Antibody Fv edits against a Parcubacteria DUF5659 protein

This site asked a binder to cover exposed nonpolar side chains while also accommodating the lysines, glutamates, amides and backbone groups around them. Burying the first kind is generally favorable, but burying the second carries a cost unless a new partner replaces the displaced water. The target was a DUF5659 domain-containing protein from the Parcubacteria group, possibly a single domain of it, and the binder was an antibody Fv. All structures and binding effects described here came from computation, and none is an experimental finding.

Target sequence: MAVPTKIKLKDFFKAVQLIAVEKGITANPYKGSRGSAVCFRFFKKNEETPFYLFCYDEDLHSRVIYSDDLKKACKGLGINKKEFEGFVKKMR

Starting Fv: VH: EVQLVESGGGLVQPGGSLRLSCAASGFNDKHAFRHWVRQAPGKGLEWVASIFPALDLEYYADSVKGRFTISADTSKNTAYLQMNSLRAEDTAVYYCARLADQYPDDPEENRDYWGQGTLVTVSS VL: DIQMTQSPSSLSASVGDRVTITCRASQSFSKSFAWYQQKPGKAPKLLIYSASKLASGVPSRFSGSRSGTDFTLTISSLQPEDFATYYCQQNQNNVITFGQGTKVEIK

The predicted pose of the binder on its target:
């Protein structure tokens, strides 16, 4: 069961990029192979093979990120949910 | 067949504004980057800005941050570059491009697309 | 930000010559690196992507290689149609940088 967070999708994607840069991770967005999936390839510095893939299905009616998707992104970024939420607040 | 057409270039005074458009045809996807790359007369290529429309992720060169805004209207397959506070050093041919994926799923379909360019001249 | 230092800035070569162009990145990098060809009055055209992979429709005389932070474009036997300016390009965290360019003149 998906649980909505208070994080808007727009802020979520921007935070992923900012956190990745701070962690020395490249987050490369792309269209996933399935329908409405949108994905990020995560690369460690100096590596040519991604160490993590994060995808979500785009929902035209969704305005916020769900708890499960936030958890997956945090795993790839090597941070916890509170740290992620802190980054979102700093973005203003 | 994919085709990119830039428009909106012209002569403008320093401090002025101009809006460039990049219309795409031939089945464009909001899940691909759209780029603006400029080339000053007799000079090399300079990346200006990019957008990934589905995620509204915008990226800017340091030389244009705070002055230029990239945007997209996915219903029209069109990207825009709003250029404010123009300076003489912004004089260039502005290309719209869809650059190739560096990690392609299908290498045979992995190619770049560029428009013909639109000239922006910033002169008093 | 990654700086790309491309060399030489220009060169003259005869048809049939082996031509080598180098870009050096200021930092370690991923394989998100490309080479472009641009002829006067035309938009650029992709030659090499992922440092060493030949783009579709590009003649096999073009090749790319990487050693650490050094990237090389090689034209094994220069042809008259290869008179052009060549640019390297890197993409780190979706921020793109081109090299300054190398003008290849036939002679």
């Amino acid at each position: 069961m998906a649980v909505p967070t208070k994080i808007k999708l727009k802020d979520f994607f921007k935070a992923v990029q900012l956190i990745a840069v701070e962690k020395g991770i490249t987050a490369n967005p792309y269209k996933g192979s399935r329908g409405s999936a949108v994905c990020f390839r995560f690369f460690k510095k100096n590596e040519e093979t991604p160490f993590y893939l994060f995808c979500y299905d785009e929902d035209l009616h969704s305005r916020v990120i769900y708890s499960d998707d936030l958890k997956k992104a945090c795993k790839g970024l090597g941070i916890n949910k509170k740290e992620f939420e802190g980054f979102v607040k700093k973005m203003r | 067949e994919v085709q990119l057409v830039e428009s909106g270039g012209g002569l403008v005074q320093p401090g002025g504004s101009l809006r460039l458009s990049c219309a795409a045809s031939g089945f464009n996807d909001k899940h691909a980057f759209r780029h603006w790359v400029r080339q000053a007369p007799g000079k090399g290529l300079e990346w200006v800005a990019s957008i990934f429309p589905a995620l509204d992720l915008e990226y800017y060169a340091d030389s244009v941050k705070g002055r230029f805004t990239i945007s997209a209207d996915t219903s029209k397959n069109t990207a825009y570059l709003q250029m404010n506070s123009l300076r003489a050093e912004d004089t260039a041919v502005y290309y719209c491009a869809r650059l190739a994926d560096q990690y392609p799923d299908d290498p045979e379909e992995n190619r770049d697309y560029w428009g013909q360019g639109t000239l922006v001249t910033v002169s008093s | 930000d990654i700086q790309m230092t491309q060399s030489p800035s220009s060169l003259s070569a005869s048809v049939g010559d082996r031509v080598t162009i180098t870009c050096r990145a200021s930092q370690s990098f991923s394989k998100s690196f490309a080479w472009y060809q641009q002829k006067p009055g035309k938009a650029p055209k992709l030659l090499i992507y992922s440092a060493s992979k030949l783009a579709s429709g590009v003649p096999s005389r073009f090749s790319g290689s990487r050693s650490g932070t050094d990237f090389t474009l090689t034209i094994s036997s220069l042809q008259p149609e290869d008179f052009a300016t060549y640019y390297c390009q890197q993409n780190q965290n979706n921020v793109i940088t081109f090299g300054q360019g190398t003008k290849v003149e036939i002679k």

Numbering is sequential along each chain and follows no antibody scheme. Binder residues are marked VH or VL, and unmarked residues belong to the target.

In the starting model, CDR-H2 lay across a helix and the neighboring strands, meeting target F13, Q17, P29, V38 and F40. CDR-H3 reached target R41 and F43, while the VL loops met V21, T26, A27, N46 and E48. Each mutant was built on and compared with the reference, meaning the best design so far, which was initially the starting Fv.

1. The first mutant combined VH F33Y with VH F52L and was predicted to bind much more weakly. In the reference, VH F33 of CDR-H1 and VH F52 of CDR-H2 both rested against target P29, and VH F52 also reached Y30. The mutant could not be placed reliably on the target. Aromatic rings stack well against proline, so disturbing both may have undermined this patch, but the effects of the edits could not be separated.

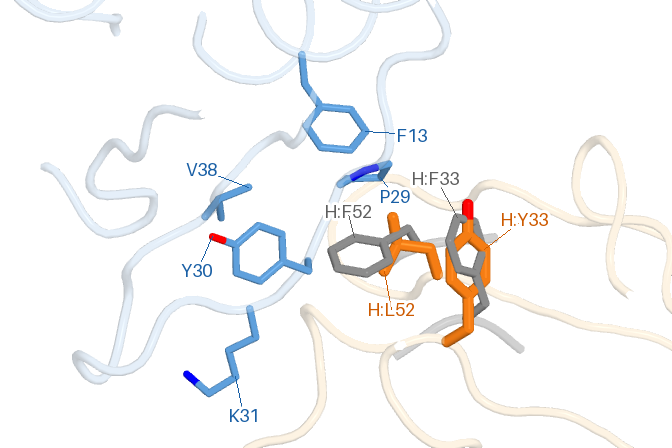
VH F33Y and VH F52L near target P29, Y30 and V38, with old side chains in gray, new ones in orange and target residues in blue. Here and below, any dashes link polar atoms that lie close in one sampled model; a bond that most other predictions lack is treated as absent in the text.

2. VH F52T with VH A54L, both in CDR-H2, gave a large predicted loss. VH F52 had covered target P29 and Y30, whereas VH A54 had only grazed E58. Again no dependable binding geometry emerged. Threonine offers far less surface than a phenyl ring, and leucine adds nonpolar bulk near an acidic residue, so either edit could have contributed.

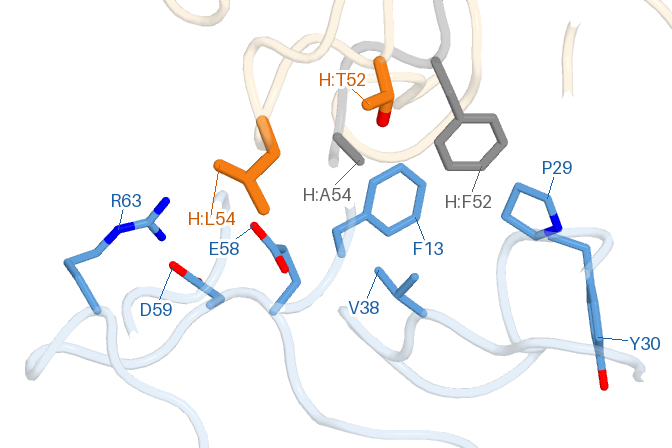
VH F52T and VH A54L, shown with target P29, Y30, V38 and E58.

3. VH F52Y with VH P104N came out ahead in the prediction. VH Y52 kept the contact with target P29, although the one with Y30 was absent from this model. In CDR-H3, VH N104 brushed target R41, where the proline had made no consistent contact. Elsewhere, VH L57 left P29 and VH Y103 lost its backbone hydrogen bond to R41, so the contacts did not readily explain the gain. Tyrosine preserves the ring while adding a polar group, and removing proline can relax a loop, but neither edit was tested alone. Both were carried forward in the new reference.

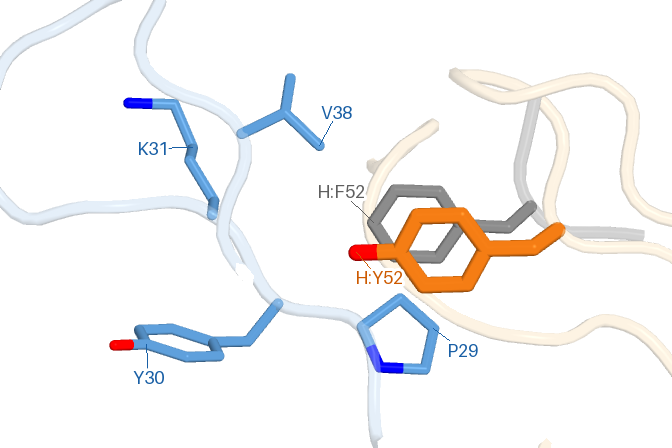
VH F52Y beside target P29, Y30, K31 and V38.

4. VH H31Y, in CDR-H1, was predicted to impair binding. The histidine had lain against target K31, and the larger tyrosine extended to S36, A37 and V38 as well. The Fv moved on the target, forming hydrogen bonds from VL S30 to the backbone of E47 and from VL N93 to the backbone of I25 and A27. However, VH L55 lost target F13, and VL N93 lost its hydrogen bond to T26. On this reference, the rearrangement apparently cost more than the added contacts returned.

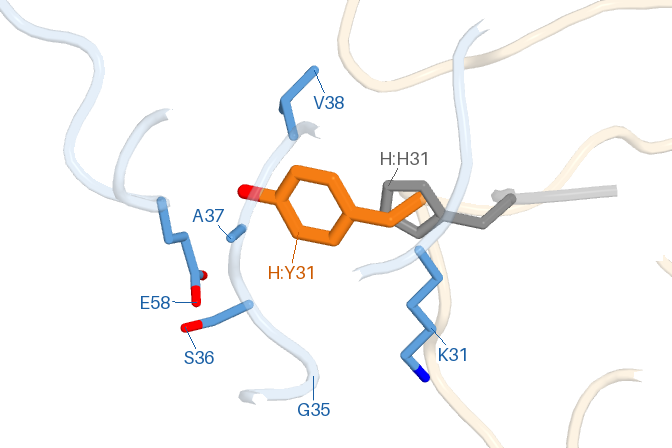
VH H31Y with target K31, S36, A37 and V38.

5. VH F33Y on its own was predicted to destabilize the complex. Tyrosine sat against target P29 just as phenylalanine had, so the contacts offered no explanation. One possibility is that the hydroxyl was partly buried without finding a hydrogen-bond partner. The reference kept VH F33.

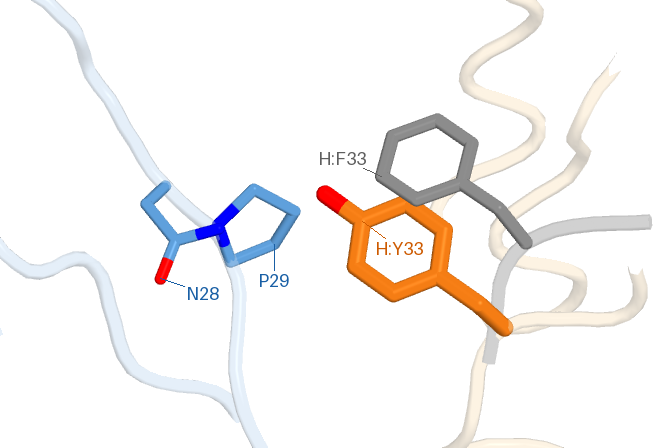
VH F33Y next to target N28 and P29.

6. Pairing VH Y52D with VH L57A left the mutant far behind in the prediction. VH Y52 had contacted target P29, and VH L57 had lain along the helix at F13, K14 and Q17. The mutant had no trustworthy placement. The edits stripped nonpolar surface from both parts of CDR-H2 and introduced a charge where a ring had been, which plausibly left too little to seat the loop.

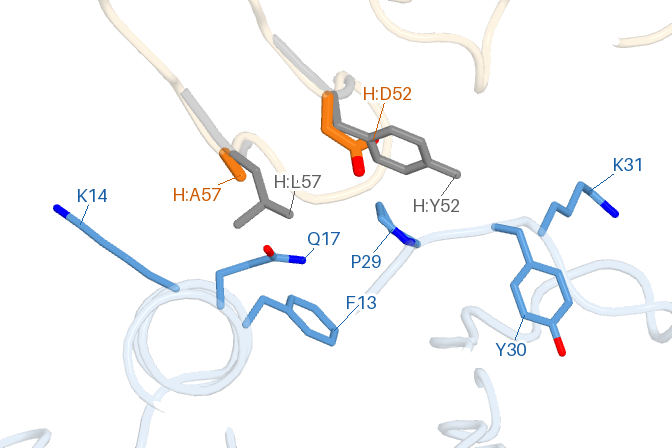
VH Y52D and VH L57A, with the mutant laid onto the earlier design's pose near target F13, K14, Q17 and P29.

7. VL K31I, in CDR-L1, left predicted binding essentially unchanged. The lysine had leaned against target E48, while isoleucine turned to T26 and F43. Proximity to an acidic residue was traded for nonpolar contact, and the two seemed to be of similar value. The edit was not kept.

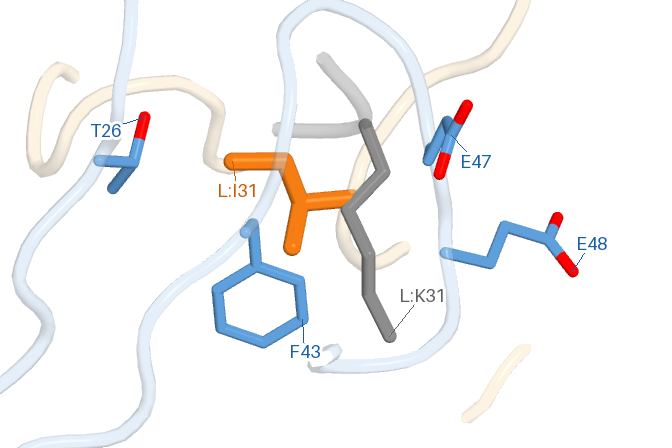
VL K31I among target T26, F43, E47 and E48.

8. With VL Q92S, in CDR-L3, the prediction showed neither gain nor loss. Glutamine had formed a hydrogen bond with target T26, and the shorter serine made no lasting contact. That bond evidently contributed little, as is common when water can substitute for a polar partner. The reference retained the glutamine.

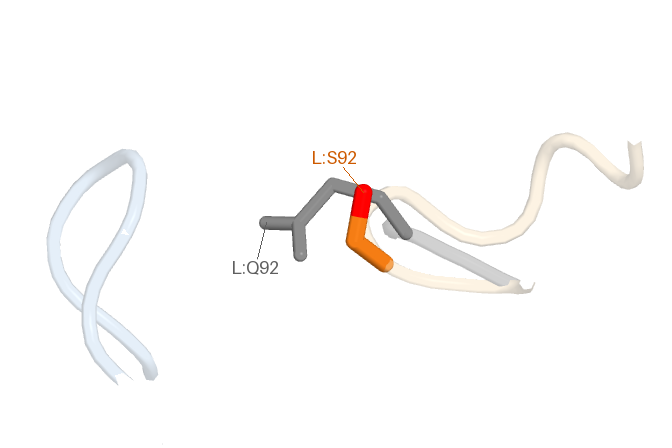
VL Q92S, with the old binder laid onto the new pose and no target residue close enough to be drawn.

9. VH L55V was predicted to stabilize the complex. The leucine in CDR-H2 had contacted target F13, V38 and F40. Valine kept F13 and V38 but touched L60 in place of F40. The patch is nonpolar and either residue suited it chemically, so the benefit probably came from shape, with the compact, beta-branched valine letting the loop settle more comfortably. This mutant became the reference.

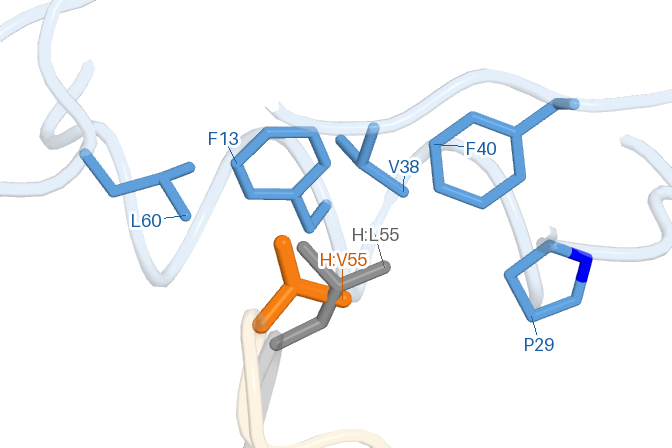
VH L55V with target F13, V38, F40 and L60.

10. VH F33W together with VL F33L came out level in the prediction. VH W33 preserved the contact with target P29 and added a hydrogen bond to its backbone, while VL position 33 made no regular target contact with either side chain. The binding geometry changed: VH K30 gained a salt bridge to E58, and VH V55 and VH L57 moved onto P29. In exchange, VH V55 lost V38, and VH L57 lost F13 and K14. These changes appeared to cancel, and neither edit was retained.

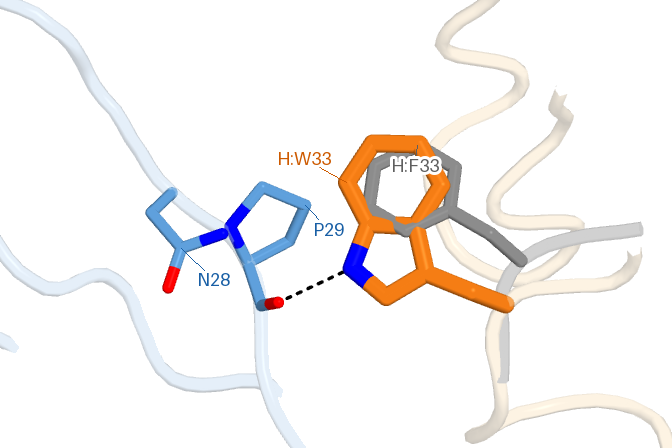
VH F33W beside target N28 and P29.

11. VH D56L with VH Y59T, both in CDR-H2, was predicted to impair binding severely. VH Y59 had both lain against target Q17 and hydrogen-bonded to it, while VH D56 had made marginal contact with K14. Neither replacement engaged the target consistently, and VH L57 also lost K14. Losing the tyrosine's hold on the helix was a likely cause, although removing a negative charge near the lysine could also have mattered.

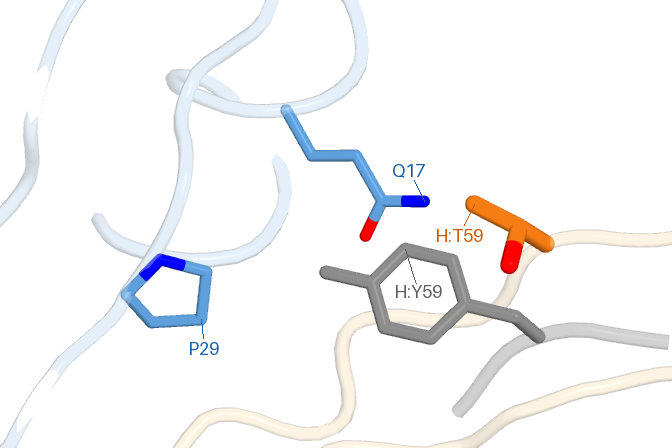
VH Y59T with target Q17 and P29.

12. A large predicted loss followed from VH Y52D with VH V55W. In the current reference, VH Y52 contacted target P29, Y30 and V38 and hydrogen-bonded to the backbone of Y30 and K31. VH V55 fitted against F13, V38 and L60. No reliable complex was obtained for the mutant. Aspartate probably could not replace the ring's packing, and tryptophan may have been too large for a spot that suited valine.

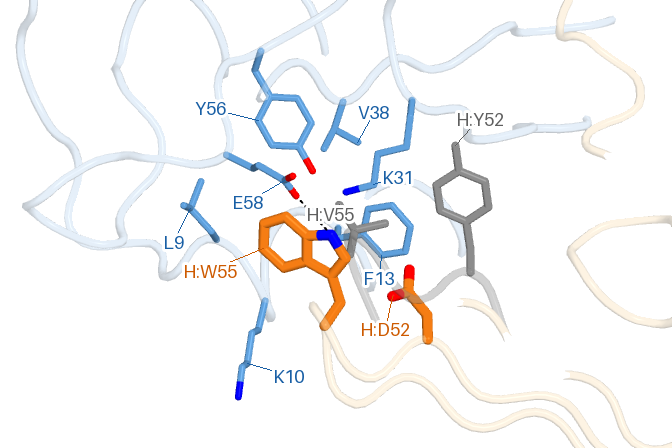
VH Y52D and VH V55W near target F13, K31, V38 and Y56.

13. The mutant carrying VH F33Y and VH Y52N was predicted to bind far more weakly. Both edits altered the rings against target P29, and the model settled on no convincing arrangement. Asparagine can form hydrogen bonds but lacks the reach and flat surface of VH Y52. VH F33Y had been unfavorable alone on an earlier reference, so the loss could not be assigned wholly to the asparagine.

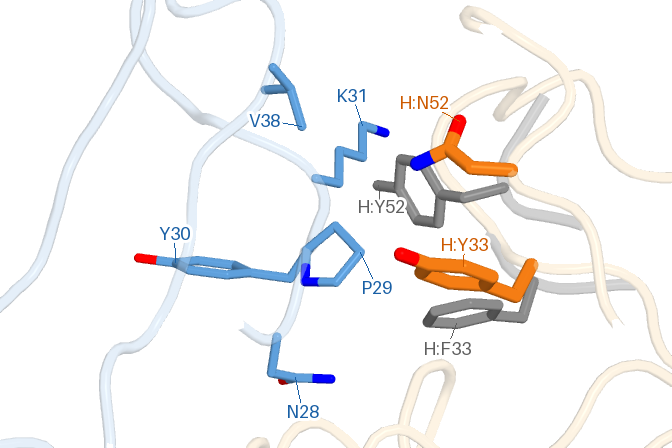
VH F33Y and VH Y52N, with the mutant laid onto the earlier design's pose near target P29, Y30, K31 and V38.

14. VH H31M with VH V55I made no appreciable difference to predicted binding. VH M31 kept the histidine's contact with target K31 and extended to S36 and V38. VH I55 held F13 and V38, exchanging L60 for F40. Isoleucine is beta-branched like valine and may have fitted similarly, though opposing effects of the edits could not be excluded. The reference was unchanged.

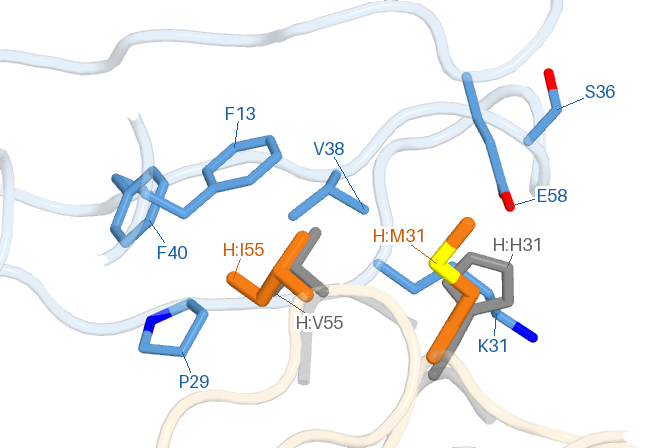
VH H31M and VH V55I with target F13, K31, S36, V38 and F40.

15. VH H31Y, now on the reference containing VH V55, was neutral in the prediction. Beyond the histidine's contact with target K31, tyrosine reached S36 and V38 and hydrogen-bonded to E58 and the backbone of S36. VH Y103 also gained a hydrogen bond to the backbone of E48. The same edit had been unfavorable alongside VH L55, which suggested that the smaller valine made it easier to accommodate. The extra contacts still brought no advantage, and the edit was set aside.

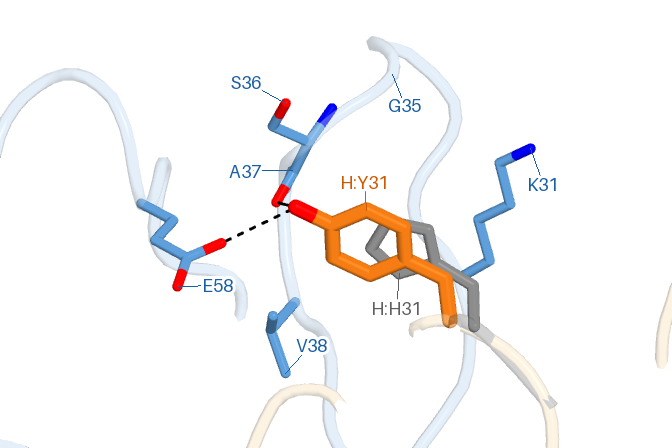
VH H31Y near target K31, S36, V38 and E58.

16. VH H31Y combined with VH A54P came out behind in the prediction. VH Y31 now only skimmed target K31, against which the histidine had rested. VH P54 lightly touched V38 and L60, where alanine had just reached L60. Since VH H31Y alone was neutral on this reference, the loss pointed to the proline, at least in this pairing. Its restricted backbone may have distorted CDR-H2 or displaced the nearby tyrosine.

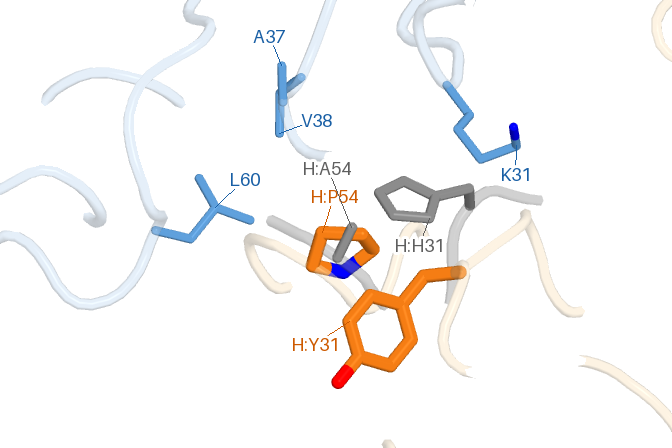
VH H31Y and VH A54P with target K31, A37, V38 and L60.

The best design overall was mutant 9, which carried VH F52Y, VH L55V and VH P104N. It was predicted to bind much more tightly than the starting Fv, with moderate confidence in the modelled interface.

Final Fv: VH: EVQLVESGGGLVQPGGSLRLSCAASGFNDKHAFRHWVRQAPGKGLEWVASIYPAVDLEYYADSVKGRFTISADTSKNTAYLQMNSLRAEDTAVYYCARLADQYNDDPEENRDYWGQGTLVTVSS VL: DIQMTQSPSSLSASVGDRVTITCRASQSFSKSFAWYQQKPGKAPKLLIYSASKLASGVPSRFSGSRSGTDFTLTISSLQPEDFATYYCQQNQNNVITFGQGTKVEIK

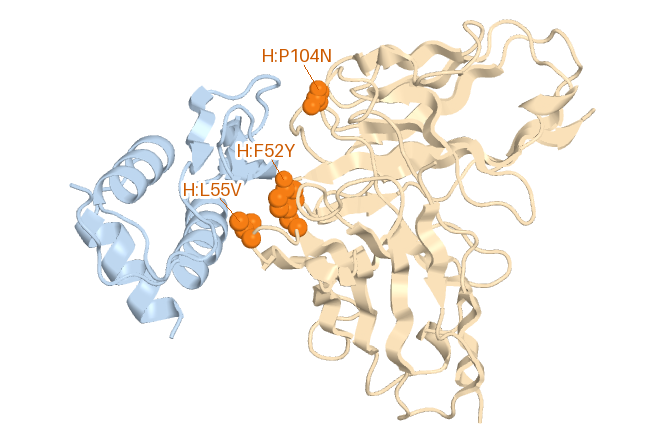
The whole final complex, with the target in pale blue, the binder in pale orange and the side chains that differ from the start as orange spheres.

The predictions favored an interface centered on CDR-H2. At VH 52 they favored an aromatic ring against target P29, with the final tyrosine also hydrogen-bonding to the backbone of Y30 and K31. Every mutant with leucine, threonine, aspartate or asparagine there fared much worse, though each carried a second edit. VH 33 suited phenylalanine against the same proline, and tryptophan was tolerated in a paired edit. The patch formed by target F13, V38 and L60 favored a compact, branched nonpolar residue at VH 55, with valine ahead of leucine. Along the helix, the results supported keeping VH L57 against F13, K14 and Q17, and VH Y59 with its hydrogen bond to Q17, alongside VH D56, although this evidence also came from paired edits.

Around that core, the final model paired VH D101 with target R41 and framework VL R66 with E48, laid VH Y103 over R41 and F43, and placed VL N93 and VL N94 along the strand from T26 to N28. None of these binder positions was tested by an edit. VH N104 entered together with VH Y52, so its own value remained unknown. VH 31, VL 31 and VL 92 accepted some changes but yielded no predicted gain. The predictions argued against tyrosine at VH 33 and, less directly, against leucine or proline at VH 54 and tryptophan at VH 55. They favored preserving the fit of CDR-H2 over adding contacts at the rim.